# Varying a nanobody against a Bacillota exonuclease domain-containing protein

The target, an exonuclease domain-containing protein from Bacillota (possibly a single domain of it): MVKIFMDLEMNPISKNFNIDRNLCRNEVIQIGAVALDDNSSFIGEYEQMVKPQFSIAVASKVFHLTGITSDMVRNGLSFEKAMNDFSNWCDRISGNNPYEIYAWSDNDLIQLQQEMLIKELTYFFDMQFMNVWTDFQYIFCNLLGINAVLSLDKAVQALDMNFTGSQHSALSDAMNTAKLYLMVQNKEAFDKVMQPIKEMMEPSEPIGTQLGSVFNLEMFDFNDN

The starting nanobody, numbered sequentially along its chain: QVQLQESGGGLVQAGGSLRLSCAASGNISSIAAYGWYRQAPGKERELVAGIGFRGKTYYADSVKGRFTISRDNAKNTVYLQMNSLKPEDTAVYYCAVDNVTVGRGVDVTQYWGQGTQVTVSS

The two are predicted to dock like this:
């Protein structure tokens, strides 16, 4: 079964638009994905800029985190066209067979659901790509034996891996999620790398810090915000 | 707790028109969406037209320009006006509602009517 690893980059909805921000706070501006076959070989990648409907510019914080400019998003597909294009790519790369989608957290699926709701596109909820999601962050943290939320960059650092491409690019983050998936499939190599790290990473109580997330790994909490 | 009742199906000659109605009852969210689906014998059910809570519409390419979906919120009723009917439009037509529950994410529970037969003769 083909496994697709995906990531989204997002931009906040401008308060100047009449949108109920309790239903959806952000819009997708970039989709990135990579695919693995049954032999864990990389068989394709996907990258698409998405034009936001409810903002006039990419927020400064989003630009500094992702490198995405307002000019790049102005040339993107509409959200509806991008969702159809991504769905078609998933069907093509899988040969019209069943596939799975992995994301680092469930936040990306929640974003798609919320954005489809406010854009009156809930008919997408019936499509395969909306119904095959797995939260890999949850799986990865369970393998480490921790009850904490761990960011992708911290997970890569914990395994002494280098990031592929620039951080917070949707395609680069999708590739790094796939690389973490491959690392954990090799239990012998993973156990050898992780045994010293597990001994250093004693379980700790949840600590609420971060940009909208809870960080619970004191030794890895180096975010300055 | 949601029920849908379709009406307006029947036999019509090619080039003719039909208007389908779907009366909805029960606990339906104010942001729910409605759709008309069809299923011909031996084929998968396909979405034909959809309408959102603010009135945004969707149409399958095969029916664009010929079919019009509308809703009457006061009557809690959804309509499908089908014009310039073709023999390939012959199918059972189903009304559906995507009832919405909003929490951290969005849950959609889909309810279906029993269907109404549309037959277009040549």
């Amino acid at each position: 079964m083909v496994k697709i690893f995906m990531d989204l980059e997002m931009n906040p909805i401008s308060k100047n638009f009449n949108i109920d921000r309790n239903l959806c706070r952000n819009e997708v501006i970039q989709i990135g994905a990579v695919a693995l076959d049954d032999n864990s070989s990389f068989i394709g990648e996907y990258e698409q800029m998405v034009k936001p409907q409810f903002s006039i510019a990419v927020a400064s914080k989003v630009f500094h985190l992702t490198g995405i400019t307002s000019d790049m998003v102005r040339n993107g597909l509409s959200f509806e066209k991008a969702m159809n294009d991504f769905s078609n790519w998933c069907d093509r790369i899988s040969g019209n067979n069943p596939y799975e989608i992995y994301a680092w957290s469930d936040n990306d699926l929640i974003q798609l659901q919320q954005e489809m709701l406010i854009k009156e596109l809930t008919y997408f909820f019936d499509m395969q790509f909306m119904n095959v999601w797995t939260d890999f962050q949850y799986i990865f943290c369970n393998l480490l034996g921790i009850n904490a939320v761990l960011s992708l960059d911290k997970a890569v650092q914990a395994l002494d891996m280098n990031f592929t491409g620039s951080q917070h690019s949707a395609l680069s983050d999708a590739m790094n999620t796939a690389k973490l998936y491959l690392m954990v499939q090799n239990k012998e190599a993973f156990d050898k790398v992780m045994q010293p790290i597990k001994e250093m990473m004693e379980p700790s109580e949840p600590i609420g810090t971060q940009l909208g997330s809870v960080f619970n790994l004191e030794m890895f909490d180096f975010n300055d915000n | 707790q949601v029920q849908l009742q379709e009406s307006g199906g029947g036999l019509v000659q090619a080039g003719g028109s039909l208007r389908l109605s779907c009366a909805a009852s029960g606990n339906i969210s104010s942001i729910a969406a409605y759709g008309w689906y069809r299923q011909a014998p031996g084929k998968e059910r396909e979405l034909v037209a959809g309408i959102g809570f603010r009135g945004k519409t969707y149409y399958a390419d095969s029916v664009k320009g010929r079919f019009t979906i509308s809703r009457d919120n006061a009557k809690n009723t959804v309509y499908l006006q089908m014009n310039s009917l073709k023999p390939e439009d012959t199918a059972v037509y189903y009304c559906a509602v995507d009832n919405v529950t909003v929490g951290r994410g969005v849950d959609v529970t889909q309810y279906w009517g029993q269907g109404t037969q549309v037959t277009v003769s040549s």

All structures and binding effects here are computed estimates that await confirmation by experiment.

## Asparagine in place of Ile31

The binder's Ile31, in CDR1, rests against target Leu117. Changing it to asparagine leaves the predicted affinity about the same.

Asn31 only grazes Leu117. A polar amide is a poor partner for leucine, but thinning this contact seems to cost little. The starting design remains the baseline.

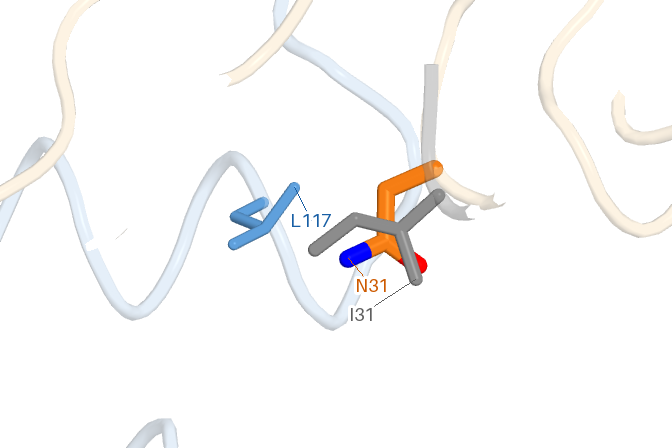
Asparagine (orange) in place of binder Ile31 (gray), with target Leu117 in blue. Throughout, dashed lines are the polar contacts of just the one model drawn; the description keeps to bonds found in a majority of the models.

## Leucine in place of Arg54

Arg54, in the binder's CDR2, lies against target Glu120, forms a salt bridge with it and hydrogen-bonds to it through the main chain. It also hydrogen-bonds to the backbone of target Ile118. Computed against the baseline, leucine here is negative for binding.

Leu54 keeps the packing and main-chain bond to Glu120 but loses the salt bridge and the Ile118 bond. A hydrocarbon side chain can supply neither, which probably explains the decline. Arg54 stays.

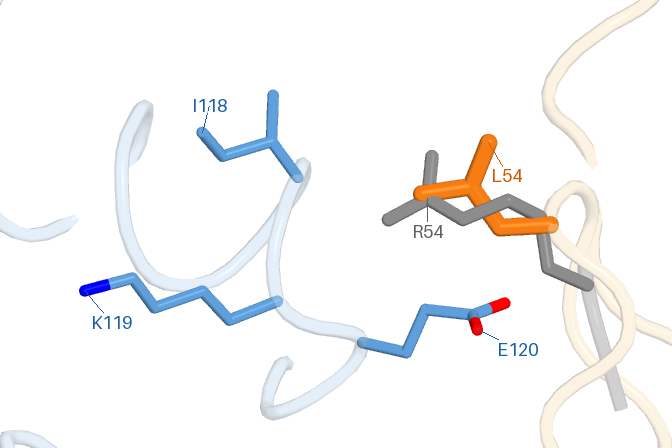
Leucine in place of Arg54, with target Ile118, Lys119 and Glu120.

## Tyrosine in place of Gly52

Gly52, also in CDR2, hardly reaches target Glu120. Relative to the baseline, tyrosine does not appreciably alter the modelled association.

Tyr52 settles against Glu120, and binder Phe53 gains contact with target Leu117. The ring apparently fits, but the added contacts bring no clear benefit, and glycine is kept.

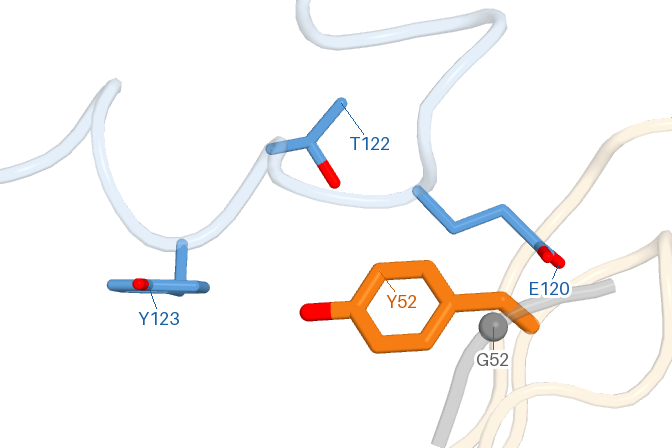
Tyrosine in place of Gly52, with target Glu120, Thr122 and Tyr123.

## Tyrosine in place of Phe53

Phe53 of CDR2 touches target Glu120 and makes a backbone hydrogen bond to it. If the binder takes tyrosine here, the complex is predicted to form more readily.

Tyr53 makes the same contacts, so they do not explain the gain. Its hydroxyl may simply suit a partly exposed position near a charged residue. This variant becomes the baseline.

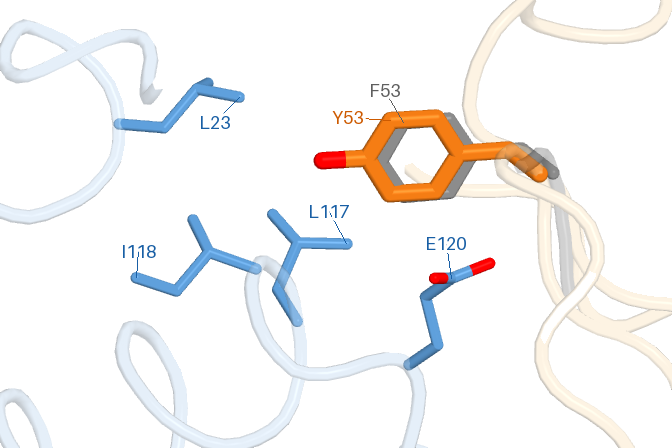
Tyrosine in place of Phe53, with target Leu23, Leu117, Ile118 and Glu120.

## Arginine in place of Lys56

Lys56 of CDR2 forms a salt bridge with target Glu80 and meets target Glu120 through packing and a backbone hydrogen bond. The prediction flags arginine as possibly making no difference to affinity.

Arg56 preserves these interactions and adds a hydrogen bond to the backbone of target Lys119. The positive charge common to both residues may be what matters. The baseline retains lysine.

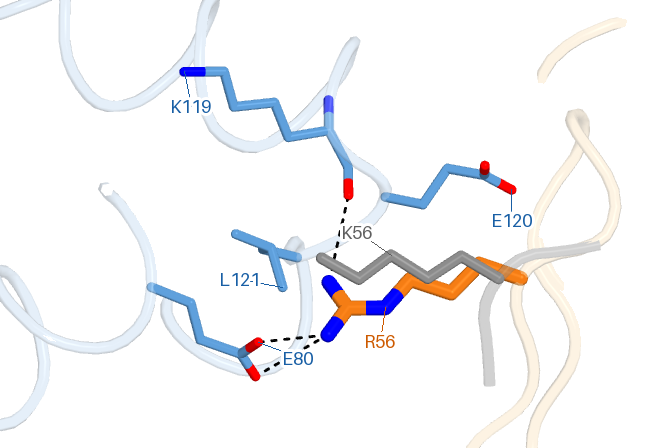
Arginine in place of Lys56, with target Glu80, Lys119, Glu120 and Leu121.

## Isoleucine in place of Val106

Val106, in CDR3, nestles among target Gln113, Gln114, Leu117 and Phe125, its backbone hydrogen-bonded to Gln113. With isoleucine under evaluation, the nanobody is expected to bind about as tightly as the baseline.

Ile106 keeps all those contacts. Like valine, it branches at the beta carbon, so it probably fits in much the same way. The change is not carried forward.

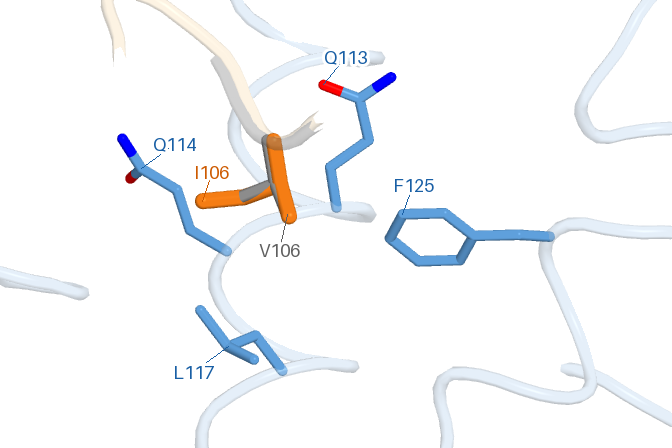
Isoleucine in place of Val106, with target Gln113, Gln114, Leu117 and Phe125.

## Leucine in place of Ile31

In the current baseline, Ile31 of CDR1 touches target Leu23 as well as Leu117. The change to leucine increases the binder's predicted affinity.

Leu31 has the same partners. Elsewhere, binder Arg54 regains its hydrogen bond to the target's Ile118 backbone, and binder Asp98 gains one to target Thr122. Leucine's shape may let the neighbouring loops seat better. Leu31 joins Tyr53 in the baseline.

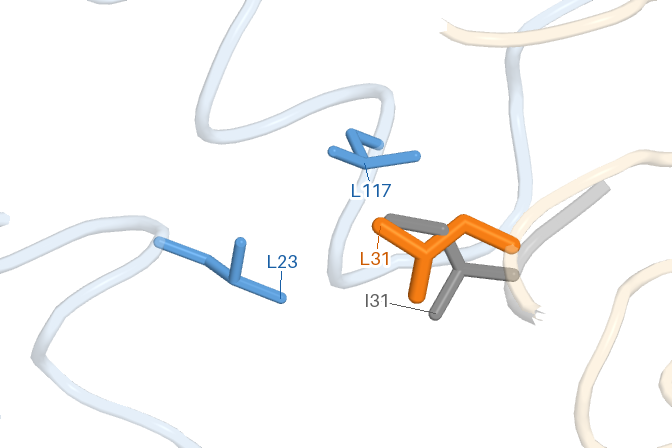
Leucine in place of Ile31, with target Leu23 and Leu117.

## Proline in place of Val108

Val108 of CDR3 leans on target Phe125. Compared with the baseline, proline is computed to be strongly negative for binding.

The variant cannot be placed reliably on the target, so its contacts are unknown. Proline restricts the backbone and removes an amide hydrogen, which could distort CDR3. Valine stays.

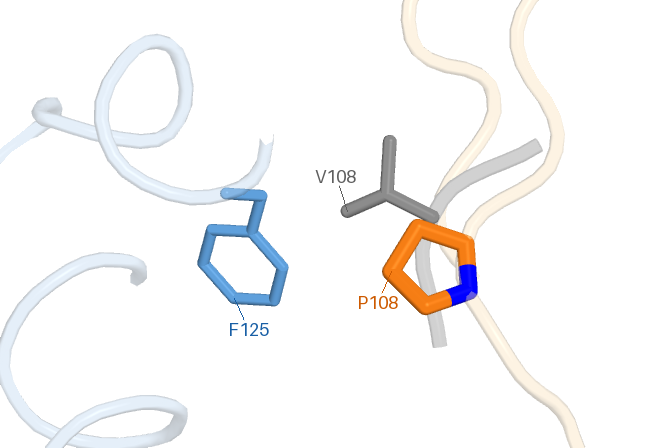
Proline in place of Val108, laid onto the baseline's pose, with target Phe125.

## Leucine in place of Arg54, alongside Leu31 and Tyr53

Here CDR2's Arg54 has its salt bridge, packing and main-chain bond with target Glu120, plus its hydrogen bond to the target's Ile118 backbone. Relative to this baseline, leucine weakens the modelled association.

As before, only the packing and main-chain bond to Glu120 survive. Seeing the same loss in two backgrounds supports the inference that arginine's polar interactions matter, and it is retained.

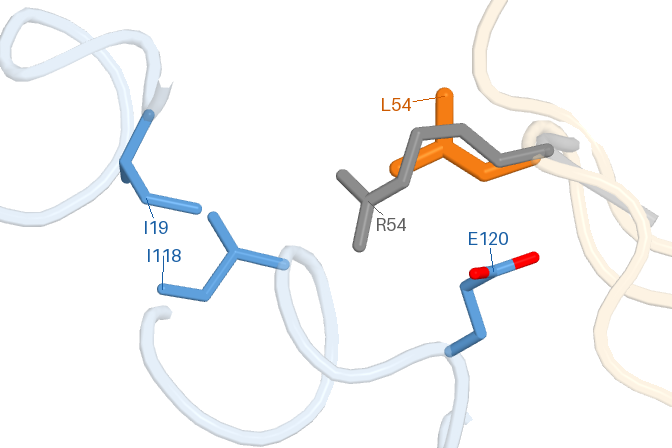
Leucine in place of Arg54, with target Ile19, Ile118 and Glu120.

## Leucine in place of Val106

CDR3's Val106 contacts target Gln113, Gln114, Leu117 and Phe125, with a backbone hydrogen bond to Gln113. If it becomes leucine, the complex is expected to form far less readily.

Leu106 loses that bond and the Gln114 contact. The bonds from binder Asp98 to target Thr122 and from binder Arg104's backbone to Gln114 also disappear. Since the equally large isoleucine is tolerated, the likely problem is shape: leucine branches farther from the backbone and may displace the loop. Val106 is kept.

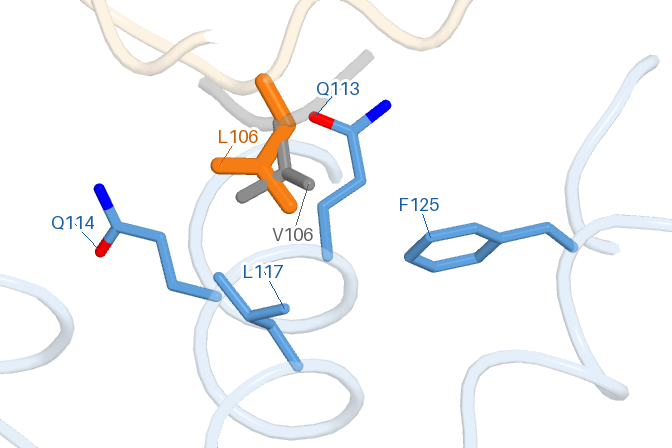
Leucine in place of Val106, with target Gln113, Gln114, Leu117 and Phe125.

## Leucine in place of Gly52

Gly52 of CDR2 makes only glancing contact with target Glu120. The prediction flags leucine for a possible large loss of affinity.

Leu52 presses against Glu120, which loses its backbone bond from binder Tyr53 and its salt bridge with Arg54. Framework Leu47 also parts from target Tyr123. Bulk alone is an unlikely cause, because tyrosine is tolerated in the starting design; a branched side chain may crowd CDR2 where a flat ring does not. Glycine remains.

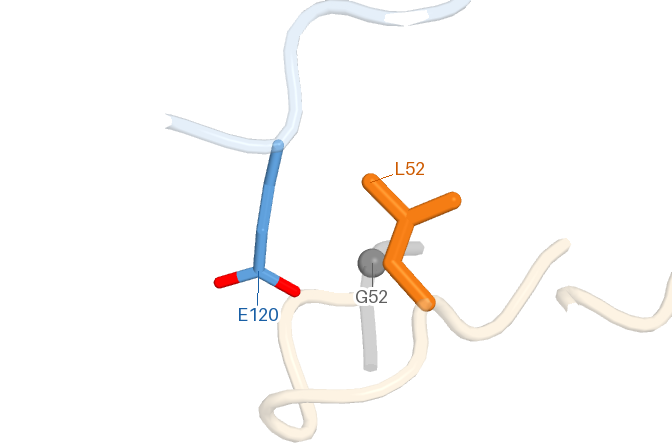
Leucine in place of Gly52, with target Glu120.

## Phenylalanine in place of Arg54

Arg54 links CDR2 to target Glu120 and the Ile118 backbone through its salt bridge and hydrogen bonds. With phenylalanine here, the nanobody is predicted to bind far more loosely than the baseline.

Phe54 touches both residues but makes no polar bonds to them. Binder Tyr53 loses its packing against Glu120, Gly55 its backbone bond to Glu120, and Leu47 its contact with target Tyr123. Beyond removing the charge, the rigid ring seems to unsettle its neighbours more than leucine does. Arg54 stays.

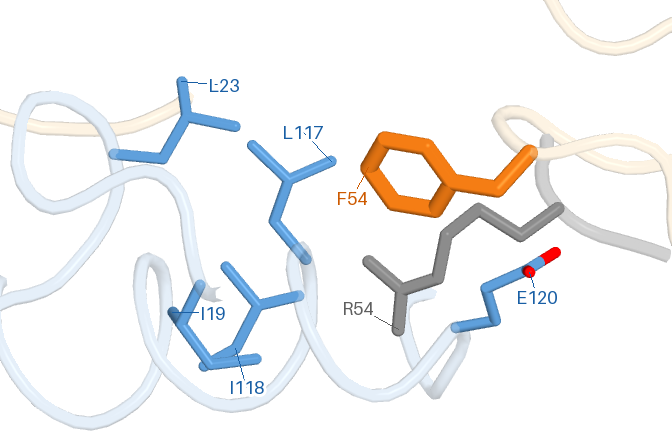
Phenylalanine in place of Arg54, with target Ile19, Leu23, Leu117, Ile118 and Glu120.

## Leucine in place of Gly105

Gly105, in CDR3, brushes target Ile110 and Gln113. Changing it to leucine decreases the computed affinity.

Leu105 makes fuller contact with both, but binder Arg104 loses its hydrogen bonds to target Asn107 and Gln114, and Tyr53 leaves target Leu117. Glycine probably allows a loop shape worth more than the added packing, and it is kept.

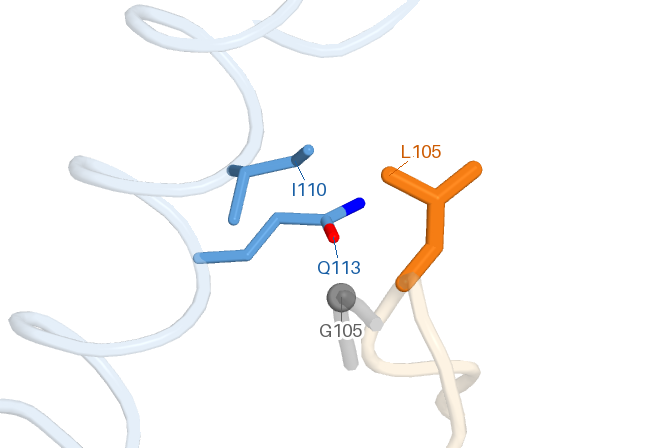
Leucine in place of Gly105, with target Ile110 and Gln113.

## Leucine in place of Asp98

Asp98, near the start of CDR3, hydrogen-bonds to target Thr122. Computed against the baseline, leucine is positive for binding.

Leu98 gives up that bond and lies against target Tyr123. A nonpolar side chain probably suits this aromatic neighbour better than a carboxylate, which is costly to shield from water. The change is carried forward.

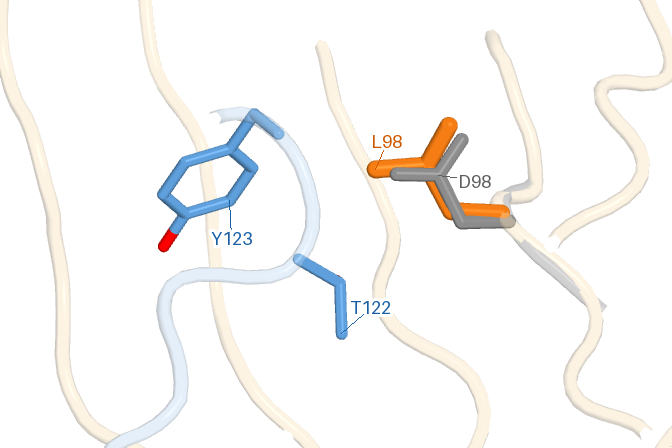
Leucine in place of Asp98, with target Thr122 and Tyr123.

## The resulting design

The best design combines Leu31, Tyr53 and Leu98. It is predicted to bind far better than the starting nanobody, and its interface is modelled with confidence.

Its sequence: QVQLQESGGGLVQAGGSLRLSCAASGNISSLAAYGWYRQAPGKERELVAGIGYRGKTYYADSVKGRFTISRDNAKNTVYLQMNSLKPEDTAVYYCAVLNVTVGRGVDVTQYWGQGTQVTVSS

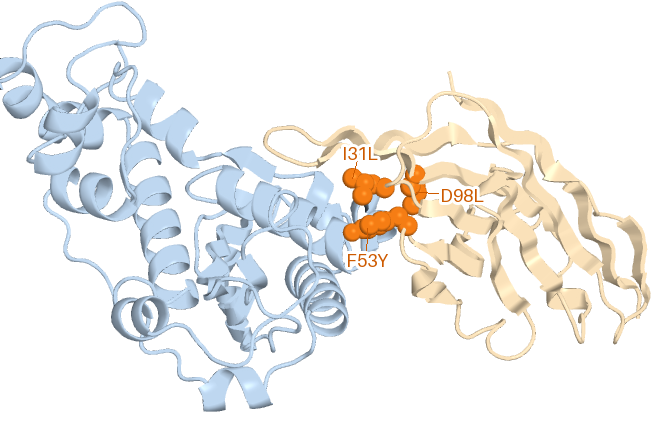
The whole final complex, with the target pale blue, the binder pale orange and the changed side chains Leu31, Tyr53 and Leu98 as orange spheres.

## What this target wants from a binder

The predictions favor a CDR2 that grips target Glu120 with the backbone of binder residues 53 to 56. They prefer tyrosine to phenylalanine at 53 and arginine to the nonpolar residues tried at 54, while either lysine or arginine at 56 can pair with target Glu80.

They also favor well-fitted cover for the target's hydrophobic residues. Binder Leu31 meets target Leu23 and Leu117, helped by Val102 and Val100 respectively. Binder Leu47, Tyr58 and Leu98 gather at target Tyr123, and Val108 and a beta-branched residue at 106 cover target Phe125. Polar links complete the interface, from binder Arg104 to target Asp106, Asn107 and Gln114, and from binder Gln110 to target Asp126.

The predictions argue against leucine or phenylalanine at binder position 54, proline at 108, and leucine at 52, 105 or 106. In these models, new hydrophobic contact is a poor trade when it disrupts the polar bonds around the binder's Arg54 or Arg104.